# Mutating a nanobody against a Dendrobium Myb/SANT-like protein

The target was a Myb/SANT-like domain-containing protein from Dendrobium.

Target sequence: MRKQRECGPPTTWDIDSTLLYCDICIGEIELGNRPNTHFNKEGWTNLMNKFNSRTEKSYDRTQLKNKWDQLKKDWKLWKDLLRG

Starting nanobody, numbered sequentially rather than by an antibody scheme: DVQLVESGGGSVQAGGSLRLSCAASGKELFGFFYGWFRQAPGKEREGVAAGLSPFLDPYYADSVKGRFTVSLDNAENTVYLQMNSLKPEDTALYYCAANRGFYVDRGGRRPIAYWGQGTQVTVSS

Here is the predicted structure of the unmutated complex.
């Protein structure tokens, strides 16, 4: 398998872009685009279009999924704080 | 600076209900990670409930599952804790907390948490 998306520089995430990403994710959930434990195809397409349009970035699905996975790891760290 | 202000605490008989509120001052909002903690006299602070904006299921401590519900009102910039079927062992000072980001140190990636001053909940038998 040689097809790998090669695009601009690595992703950069500050607090403002992270909050925007979360807001867009919430919107897709409310539209029903995460019916189980994963965003469906429409959900990822909308996330990509909305995020890139508002930030003027060119992140692909993989880069946006990586952010979701990082948030899940951060969620685990937050939950660990709750347990002490 | 972020300030978190809890309200809604009080005294109630066992079996009763209370609803705690936590409002954030400023724009550093609960649109990310939020949670409720409690500390009873002579005990360490423990996590009660937590959320990460509605795309993940909230976390609940085993001792409160089915009785407590955490929720976020984005429009009011406020997090709630609905506490039903209260027991004397729920007596504690309840704190809300929010996370705005993480920092990295020698122990790895760690959350930056902001805390309120707390609101007292007392449940009598």
């Amino acid at each position: 398998m040689r097809k790998q998306r090669e695009c601009g520089p690595p992703t950069t995430w500050d607090i403002d872009s992270t909050l925007l990403y979360c807001d867009i994710c919430i919107g897709e959930i409310e539209l029903g685009n995460r019916p189980n434990t994963h965003f469906n195809k429409e959900g990822w397409t909308n996330l990509m279009n909305k995020f890139n349009s508002r930030t003027e970035k060119s992140y692909d699905r993989t880069q946006l999924k990586n952010k979701w996975d990082q948030l899940k790891k951060d969620w685990k760290l937050w939950k660990d704080l709750l347990r002490g | 600076d972020v300030q978190l202000v809890e309200s809604g605490g009080g005294s109630v008989q066992a079996g009763g209900s209370l609803r705690l509120s936590c409002a954030a001052s400023g724009k550093e909002l609960f649109g990310f990670f939020y949670g409720w903690f409690r500390q009873a006299p002579g005990k360490e602070r423990e996590g009660v409930a937590a959320g990460l904006s509605p795309f993940l299921d909230p976390y609940y401590a085993d001792s409160v599952k089915g009785r407590f519900t955490v929720s976020l009102d984005n429009a009011e910039n406020t997090v709630y804790l609905q506490m039903n079927s209260l027991k004397p062992e729920d007596t504690a000072l309840y704190y809300c907390a929010a996370n705005r980001g993480f920092y990295v140190d020698r122990g790895g990636r760690r959350p930056i948490a902001y805390w309120g001053q707390g609101t007292q909940v007392t449940v009598s038998s």

All structures and binding outcomes here are computed predictions, not measurements.

## Round 1

Putting p.Gly35Asp in CDR1 and p.Phe102Ala in CDR3 lowered predicted affinity relative to the starting nanobody, which remained the reference. Neither sequence could be placed reliably on the target, so there were no contacts to explain the difference.

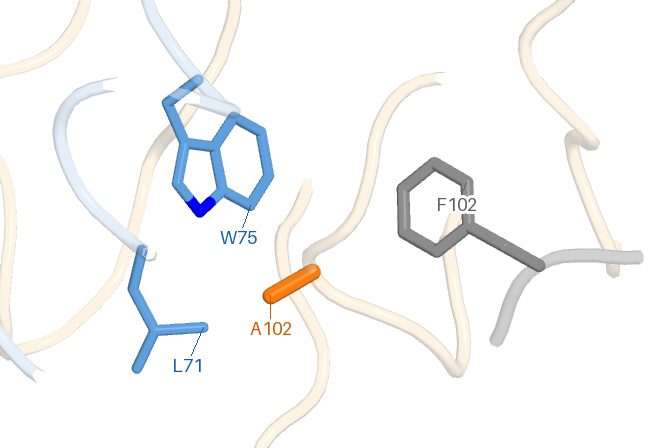
p.Phe102Ala near target Leu71 and Trp75, with the old binder overlaid on the new pose: old side chain gray, new one orange, target residues blue. These views use one predicted model apiece and draw its polar contacts as dashes; the description keeps to bonds found in a majority of the models.

## Round 2

The variant carrying p.Gly35Ser and, in CDR2, p.Asp57Pro was set against the reference, and its modelled binding proved inferior. Its position on the target was again uncertain, leaving the cause open, and both mutations were dropped.

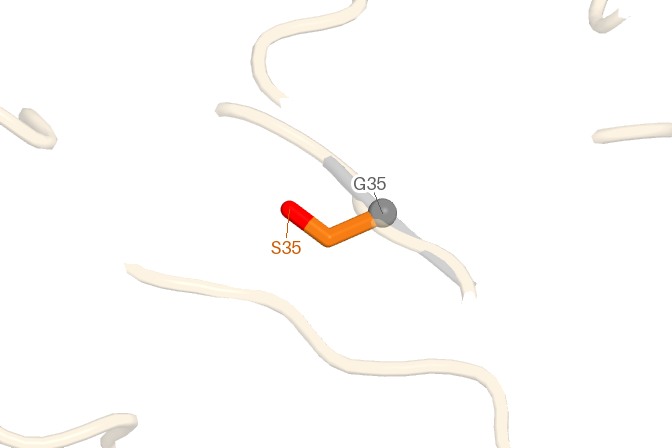
p.Gly35Ser, with the old binder overlaid on the new pose and no target residue close enough to draw.

## Round 3

With p.Gly31Asn and p.Tyr34Met in CDR1, the nanobody was predicted to bind more tightly, and it became the reference. A credible pose emerged, with Asn31 grazing target Leu71 and Met34 brushing target Trp78. Flexible methionine may have settled beside the indole more easily than tyrosine, but such faint contacts explained little, and neither mutation was tested alone.

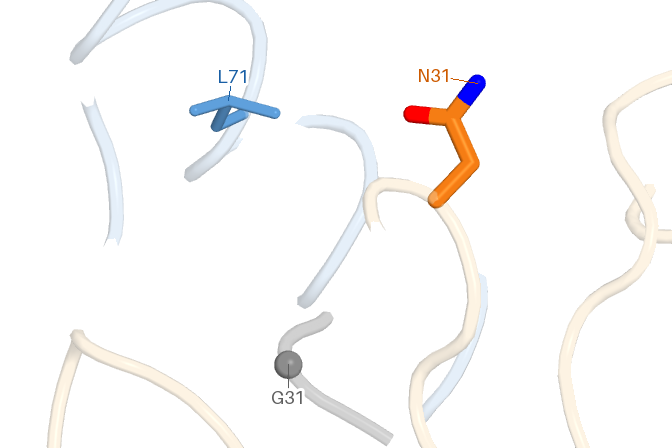
p.Gly31Asn beside target Leu71, with the old binder overlaid on the new pose.

## Round 4

The p.Gly35Ser variant was expected to associate less readily than the reference and was discarded. Gly35 had lightly touched target Trp78 and Leu82, and serine there left no dependable pose. This CDR1 position probably had little room for a polar side chain against those hydrophobic residues, which would also fit the first two rounds.

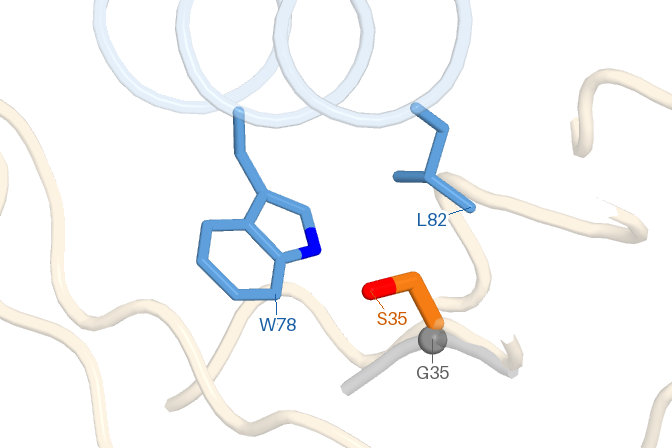
p.Gly35Ser overlaid on the earlier design's pose, near target Trp78 and Leu82.

## Round 5

With p.Leu52Phe included in CDR2, the binder was predicted to outbind the reference, and the mutation was kept. Leucine had only just reached target Trp75, whereas phenylalanine lay against both Trp75 and Cys22. The broader ring apparently filled that nonpolar space and seated its neighbors: binder Ser53 met target Ile26, binder Pro54 met Cys22, and the backbone of binder Met34 gained a hydrogen bond to Trp78.

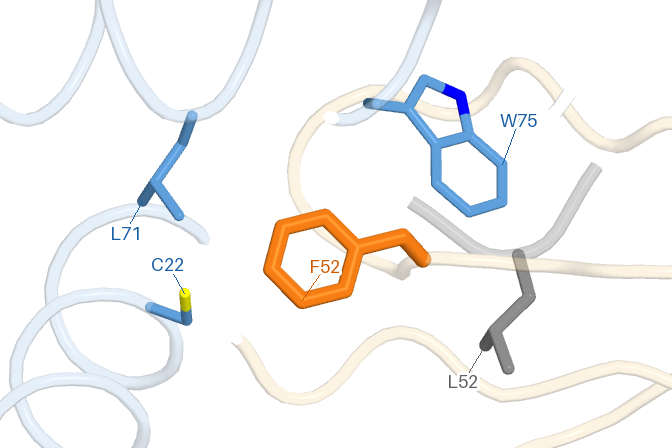
p.Leu52Phe among target Cys22, Leu71 and Trp75.

## Round 6

Together, p.Asn31Asp and p.Asp57Lys were predicted to reduce affinity sharply, and the reference stood. In it, Asn31 hydrogen-bonded to target Asp74, while Asp57 made a salt bridge with target Lys79 and a backbone hydrogen bond to Trp75. The variant had no reliable pose. Each mutation would have put like charges together, so repulsion at either site was plausible.

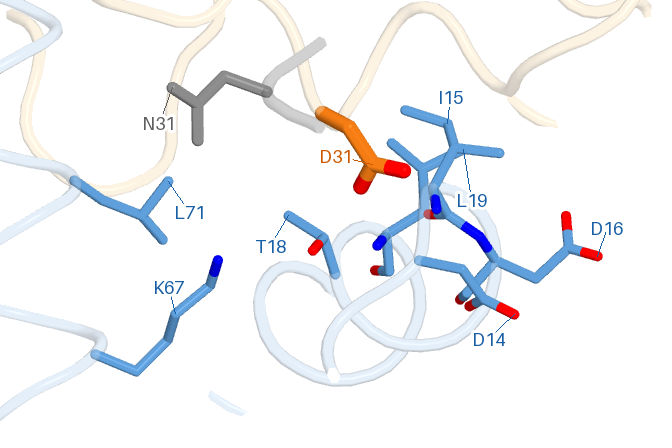
p.Asn31Asp overlaid on the earlier design's pose, with target residues including Ile15, Asp16, Leu19 and Leu71.

## Round 7

When p.Gly26Asn and p.Leu29Ile went into CDR1, computed affinity fell, and neither was retained. Gly26 had skimmed target Ile15 and Leu29 had rested against it, but their replacements held no lasting contact. Binder Asn31 took over from binder Asn74 at target Leu19. Losing glycine's flexibility or branching closer to the backbone may have reshaped the loop.

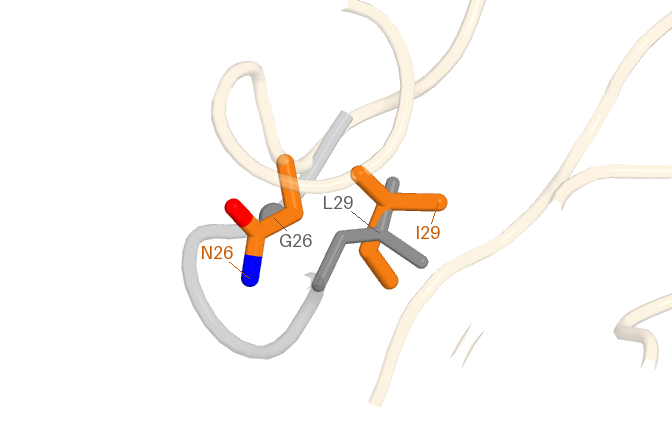
p.Leu29Ile and p.Gly26Asn, with the old binder overlaid on the new pose and no target residue close enough to draw.

## Round 8

Set against the reference, the variant with p.Phe33Met in CDR1 and p.Pro54Leu in CDR2 showed superior predicted binding and replaced it. Met33 kept phenylalanine's contacts with target Asp74, Trp75 and Trp78 but gave up Leu71. Leu54 retained proline's hold on target Cys22, Ile26 and Trp68, adding Cys25 and a backbone hydrogen bond to Arg34. Its longer reach and freer backbone plausibly suited this hydrophobic patch, though the mutations were not separated.

Elsewhere, binder Asp57 traded its backbone hydrogen bond to target Trp75 for a side-chain one, and binder Leu29 and Asn74 released target Ile15 and Leu19.

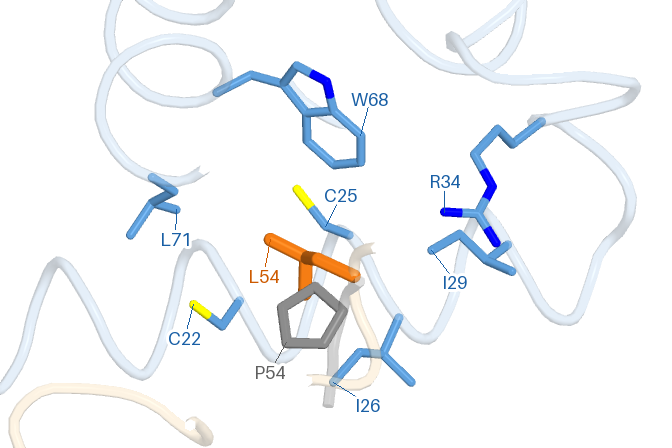
p.Pro54Leu with target residues including Cys22, Cys25, Ile26, Arg34 and Trp68.

## Round 9

Carrying p.Glu28Leu, p.Leu54Tyr, p.Ala97Leu and p.Asn99Val, the nanobody was modelled as binding far more loosely and was set aside. No trustworthy pose survived. Glu28 had no regular partner, but Leu54 had occupied the patch around target Cys22 and Trp68, and CDR3 residues Ala97 and Asn99 had leaned on target Trp78. Extra bulk at 54 or 97 may have crowded these sites.

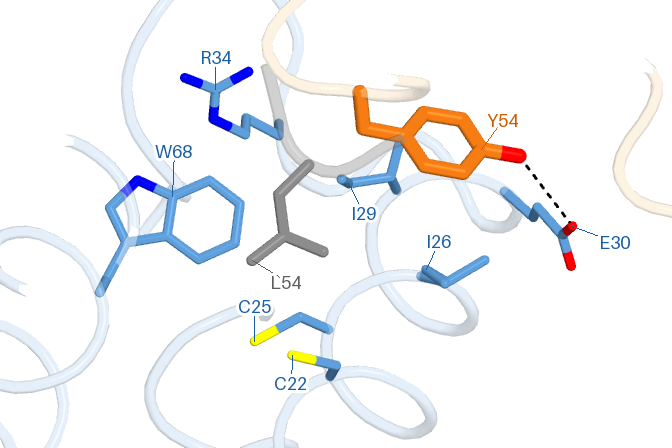
p.Leu54Tyr with target residues including Cys22, Cys25, Ile26 and Trp68.

## Round 10

The variant with p.Asn31His and p.Phe55Thr was expected to associate less readily, leaving the reference unchanged. Asn31 had by then been resting on target Cys22; histidine instead touched and hydrogen-bonded to target Asp23. In CDR2, Phe55 had spanned target Trp68, Leu71, Lys72 and Trp75, while threonine reached only Trp75. The lost aromatic surface probably outweighed the new bond.

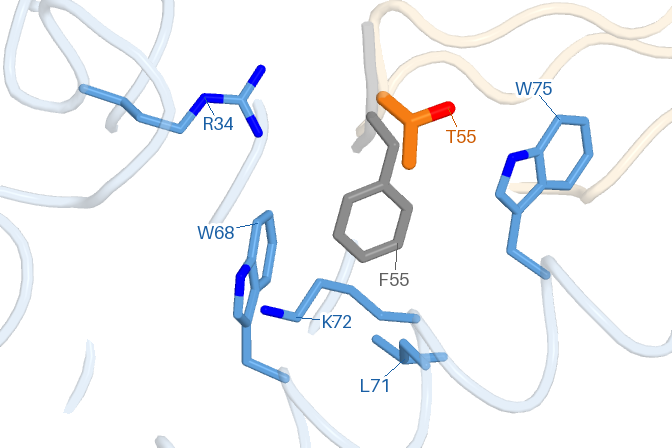
p.Phe55Thr near target Trp68, Leu71, Lys72 and Trp75.

## Round 11

With p.Phe30Asn and p.Asp57Gly included, the binder was predicted to underperform the reference badly, and both were rejected. The pose became unreliable. Phe30 had made no consistent contact, so suspicion fell on Asp57: glycine could supply neither its salt bridge to target Lys79 nor its side-chain hydrogen bond to Trp75.

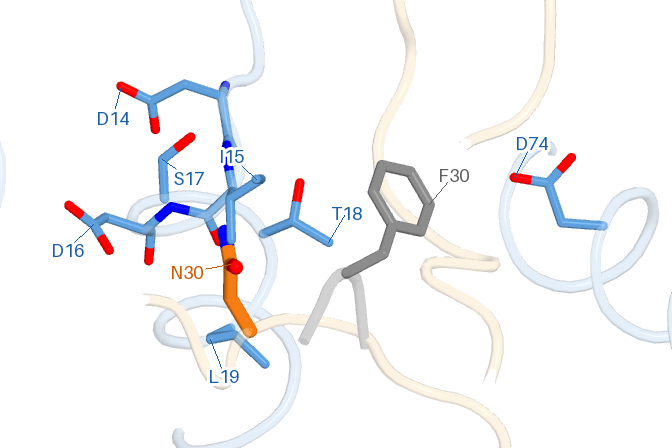
p.Phe30Asn overlaid on the earlier design's pose, with target residues including Ile15, Asp16 and Leu19.

## Round 12

The combination of p.Glu28Ile, p.Phe52Leu, p.Tyr59Trp and p.Phe102Tyr was predicted to reduce affinity greatly and went no further. Ile28 newly grazed target Ile15, Leu52 still met Trp75, and Trp59 kept tyrosine's contacts with Lys79, Leu82 and Arg83. Tyr102 stayed against target Asp74 and Leu77, adding a hydrogen bond to the Asp74 backbone.

However, binder Ser53 left target Ile26, and binder Asp57 lost its bond to Trp75. Undoing round 5 may have loosened CDR2, although the contacts hardly accounted for so large a drop.

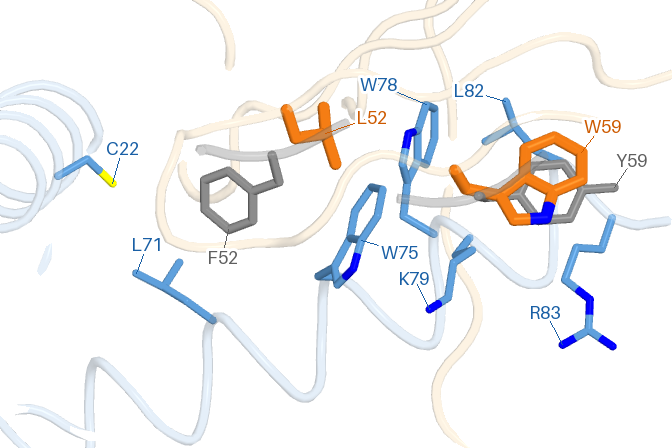
p.Tyr59Trp and p.Phe52Leu with target residues including Trp75, Lys79, Leu82 and Arg83.

## Round 13

Introducing p.Leu29Glu, p.Asp57Ser, p.Asn99Glu and p.Arg109Lys made predicted affinity fall steeply, so the reference was retained. The variant could not be placed with confidence. Leu29 had been uninvolved, but Asp57 had paired with target Lys79, Asn99 had touched Trp78, and CDR3 Arg109 had bridged to Asp74 while lying along Leu77. Serine removed a complementary charge, glutamate brought one to an indole, and lysine lacked arginine's flat guanidinium; any could have contributed.

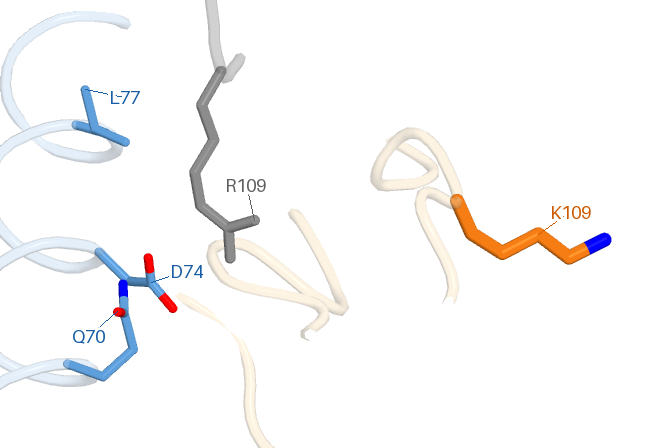
p.Arg109Lys overlaid on the earlier design's pose, near target Gln70, Asp74 and Leu77.

## Round 14

Measured only by prediction against the reference, the variant with p.Phe52Met and p.Phe102Ala was the inferior binder and was not kept. Met52 preserved the contact with target Trp75, but Ala102 fell short of target Asp74 and Leu77, which phenylalanine had covered. That lost packing was the visible cost, though removing the ring at 52 may also have mattered.

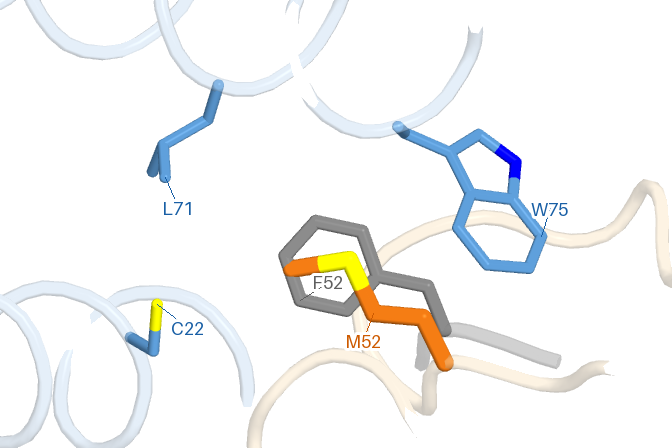
p.Phe52Met among target Cys22, Leu71 and Trp75.

## Round 15

With p.Gly101Phe alone in CDR3, the nanobody was predicted to bind more loosely, and the reference held. Glycine had no stable partner, whereas the ring reached target Thr18 and Leu71. Binder Ala50 gained target Trp78, and binder Asp57 a backbone hydrogen bond to Trp75. Yet binder Phe102 moved from target Asp74 and Leu77 to Ile15, and binder Ala97 lost Trp78. In this setting, the ring seemed to win its place by displacing useful CDR3 contacts.

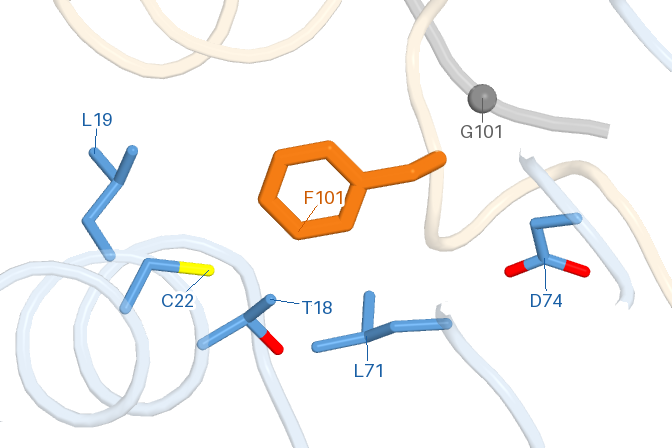
p.Gly101Phe with target Thr18, Leu19, Cys22, Leu71 and Asp74.

## Round 16

The variant with p.Lys27Arg and p.Asn99Ser was expected to associate less readily and was dropped. Lys27 in CDR1 had just touched target Asp16, which arginine failed to engage despite the same charge. Ser99 still met target Trp78, as asparagine had. These small changes did not clearly explain the loss.

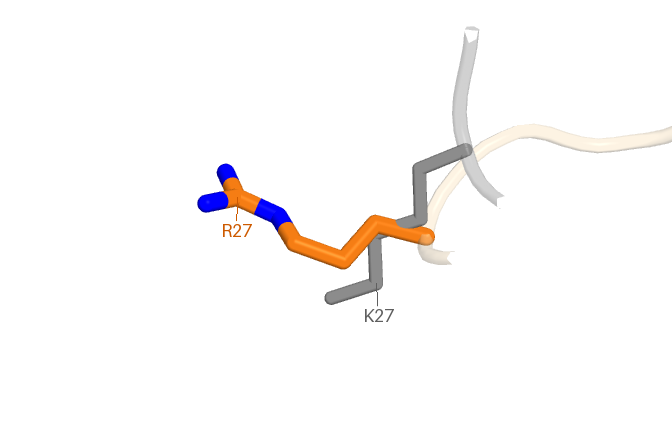
p.Lys27Arg, with no target residue close enough to draw.

## Round 17

With p.Phe30Arg, p.Phe32Tyr, p.Arg100Val and p.Gly101Phe included, the binder was predicted to outbind the reference by a wide margin, and all were kept. Positions 30, 100 and 101 had lacked steady partners. Now Arg30 formed salt bridges with target Asp23 and Glu30 and lay against Ile26, matching an acidic surface beside a hydrophobic residue. Tyr32 kept phenylalanine's contact with target Leu19, where nonpolar Val100 joined it. Binder Asp57 added a backbone hydrogen bond to target Lys79.

Phe101 settled against target Trp13, Asp14 and Ile15, a different site from round 15, and binder Phe102 stayed on Asp74 and Leu77. The accompanying mutations presumably let the ring fit without that earlier displacement, but no single one could claim the gain.

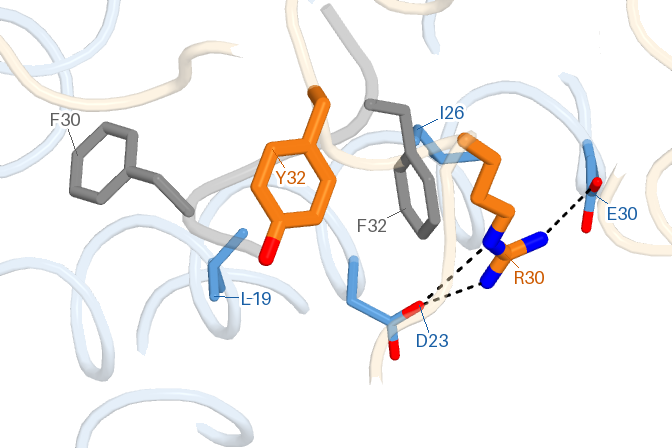
p.Phe30Arg and p.Phe32Tyr near target Leu19, Asp23, Ile26 and Glu30, with the old binder overlaid on the new pose.

## What the predictions favor

The round 17 design was the best overall, with a confidently modelled interface and far stronger predicted binding than the start.

Its sequence: DVQLVESGGGSVQAGGSLRLSCAASGKELRNYMMGWFRQAPGKEREGVAAGFSLFLDPYYADSVKGRFTVSLDNAENTVYLQMNSLKPEDTALYYCAANVFFYVDRGGRRPIAYWGQGTQVTVSS

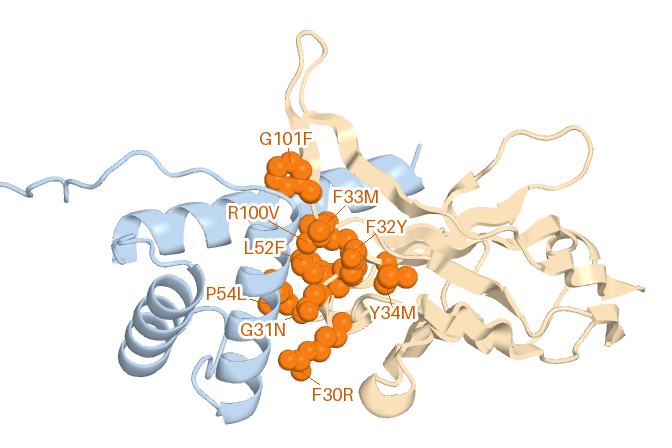
The whole final complex, target pale blue and binder pale orange, with side chains that differ from the start as orange spheres.

The predictions favored hydrophobic coverage of the target's helices. In CDR2, that meant phenylalanine at 52 against target Cys22 and Trp75, leucine at 54 by Ile26 and Trp68, phenylalanine at 55 across Trp68 to Trp75, and tyrosine at 59 along Lys79, Leu82 and Arg83. Binder Met33, Met34, Ala97, Asn99 and Phe102 gathered around target Trp78, while binder Tyr32, Val100 and Phe101 covered the stretch from target Trp13 to Leu19.

Around this core, they favored complementary charges: binder Lys27 to target Asp16, Arg30 to Asp23 and Glu30, Asp57 to Lys79, and Arg109 to Asp74. Neutral binder Asn31 hydrogen-bonded to target Asp23. Binder Glu28 remained close to that same acid, a possible repulsion never tested in isolation.

Single mutations argued against serine in place of binder Gly35, against leucine rather than phenylalanine at 52, and against adding Phe101 on its own. Combined mutations suggested, less firmly, avoiding replacement of Asp57, smaller side chains at 55 or 102, and extra bulk at 54 or 97.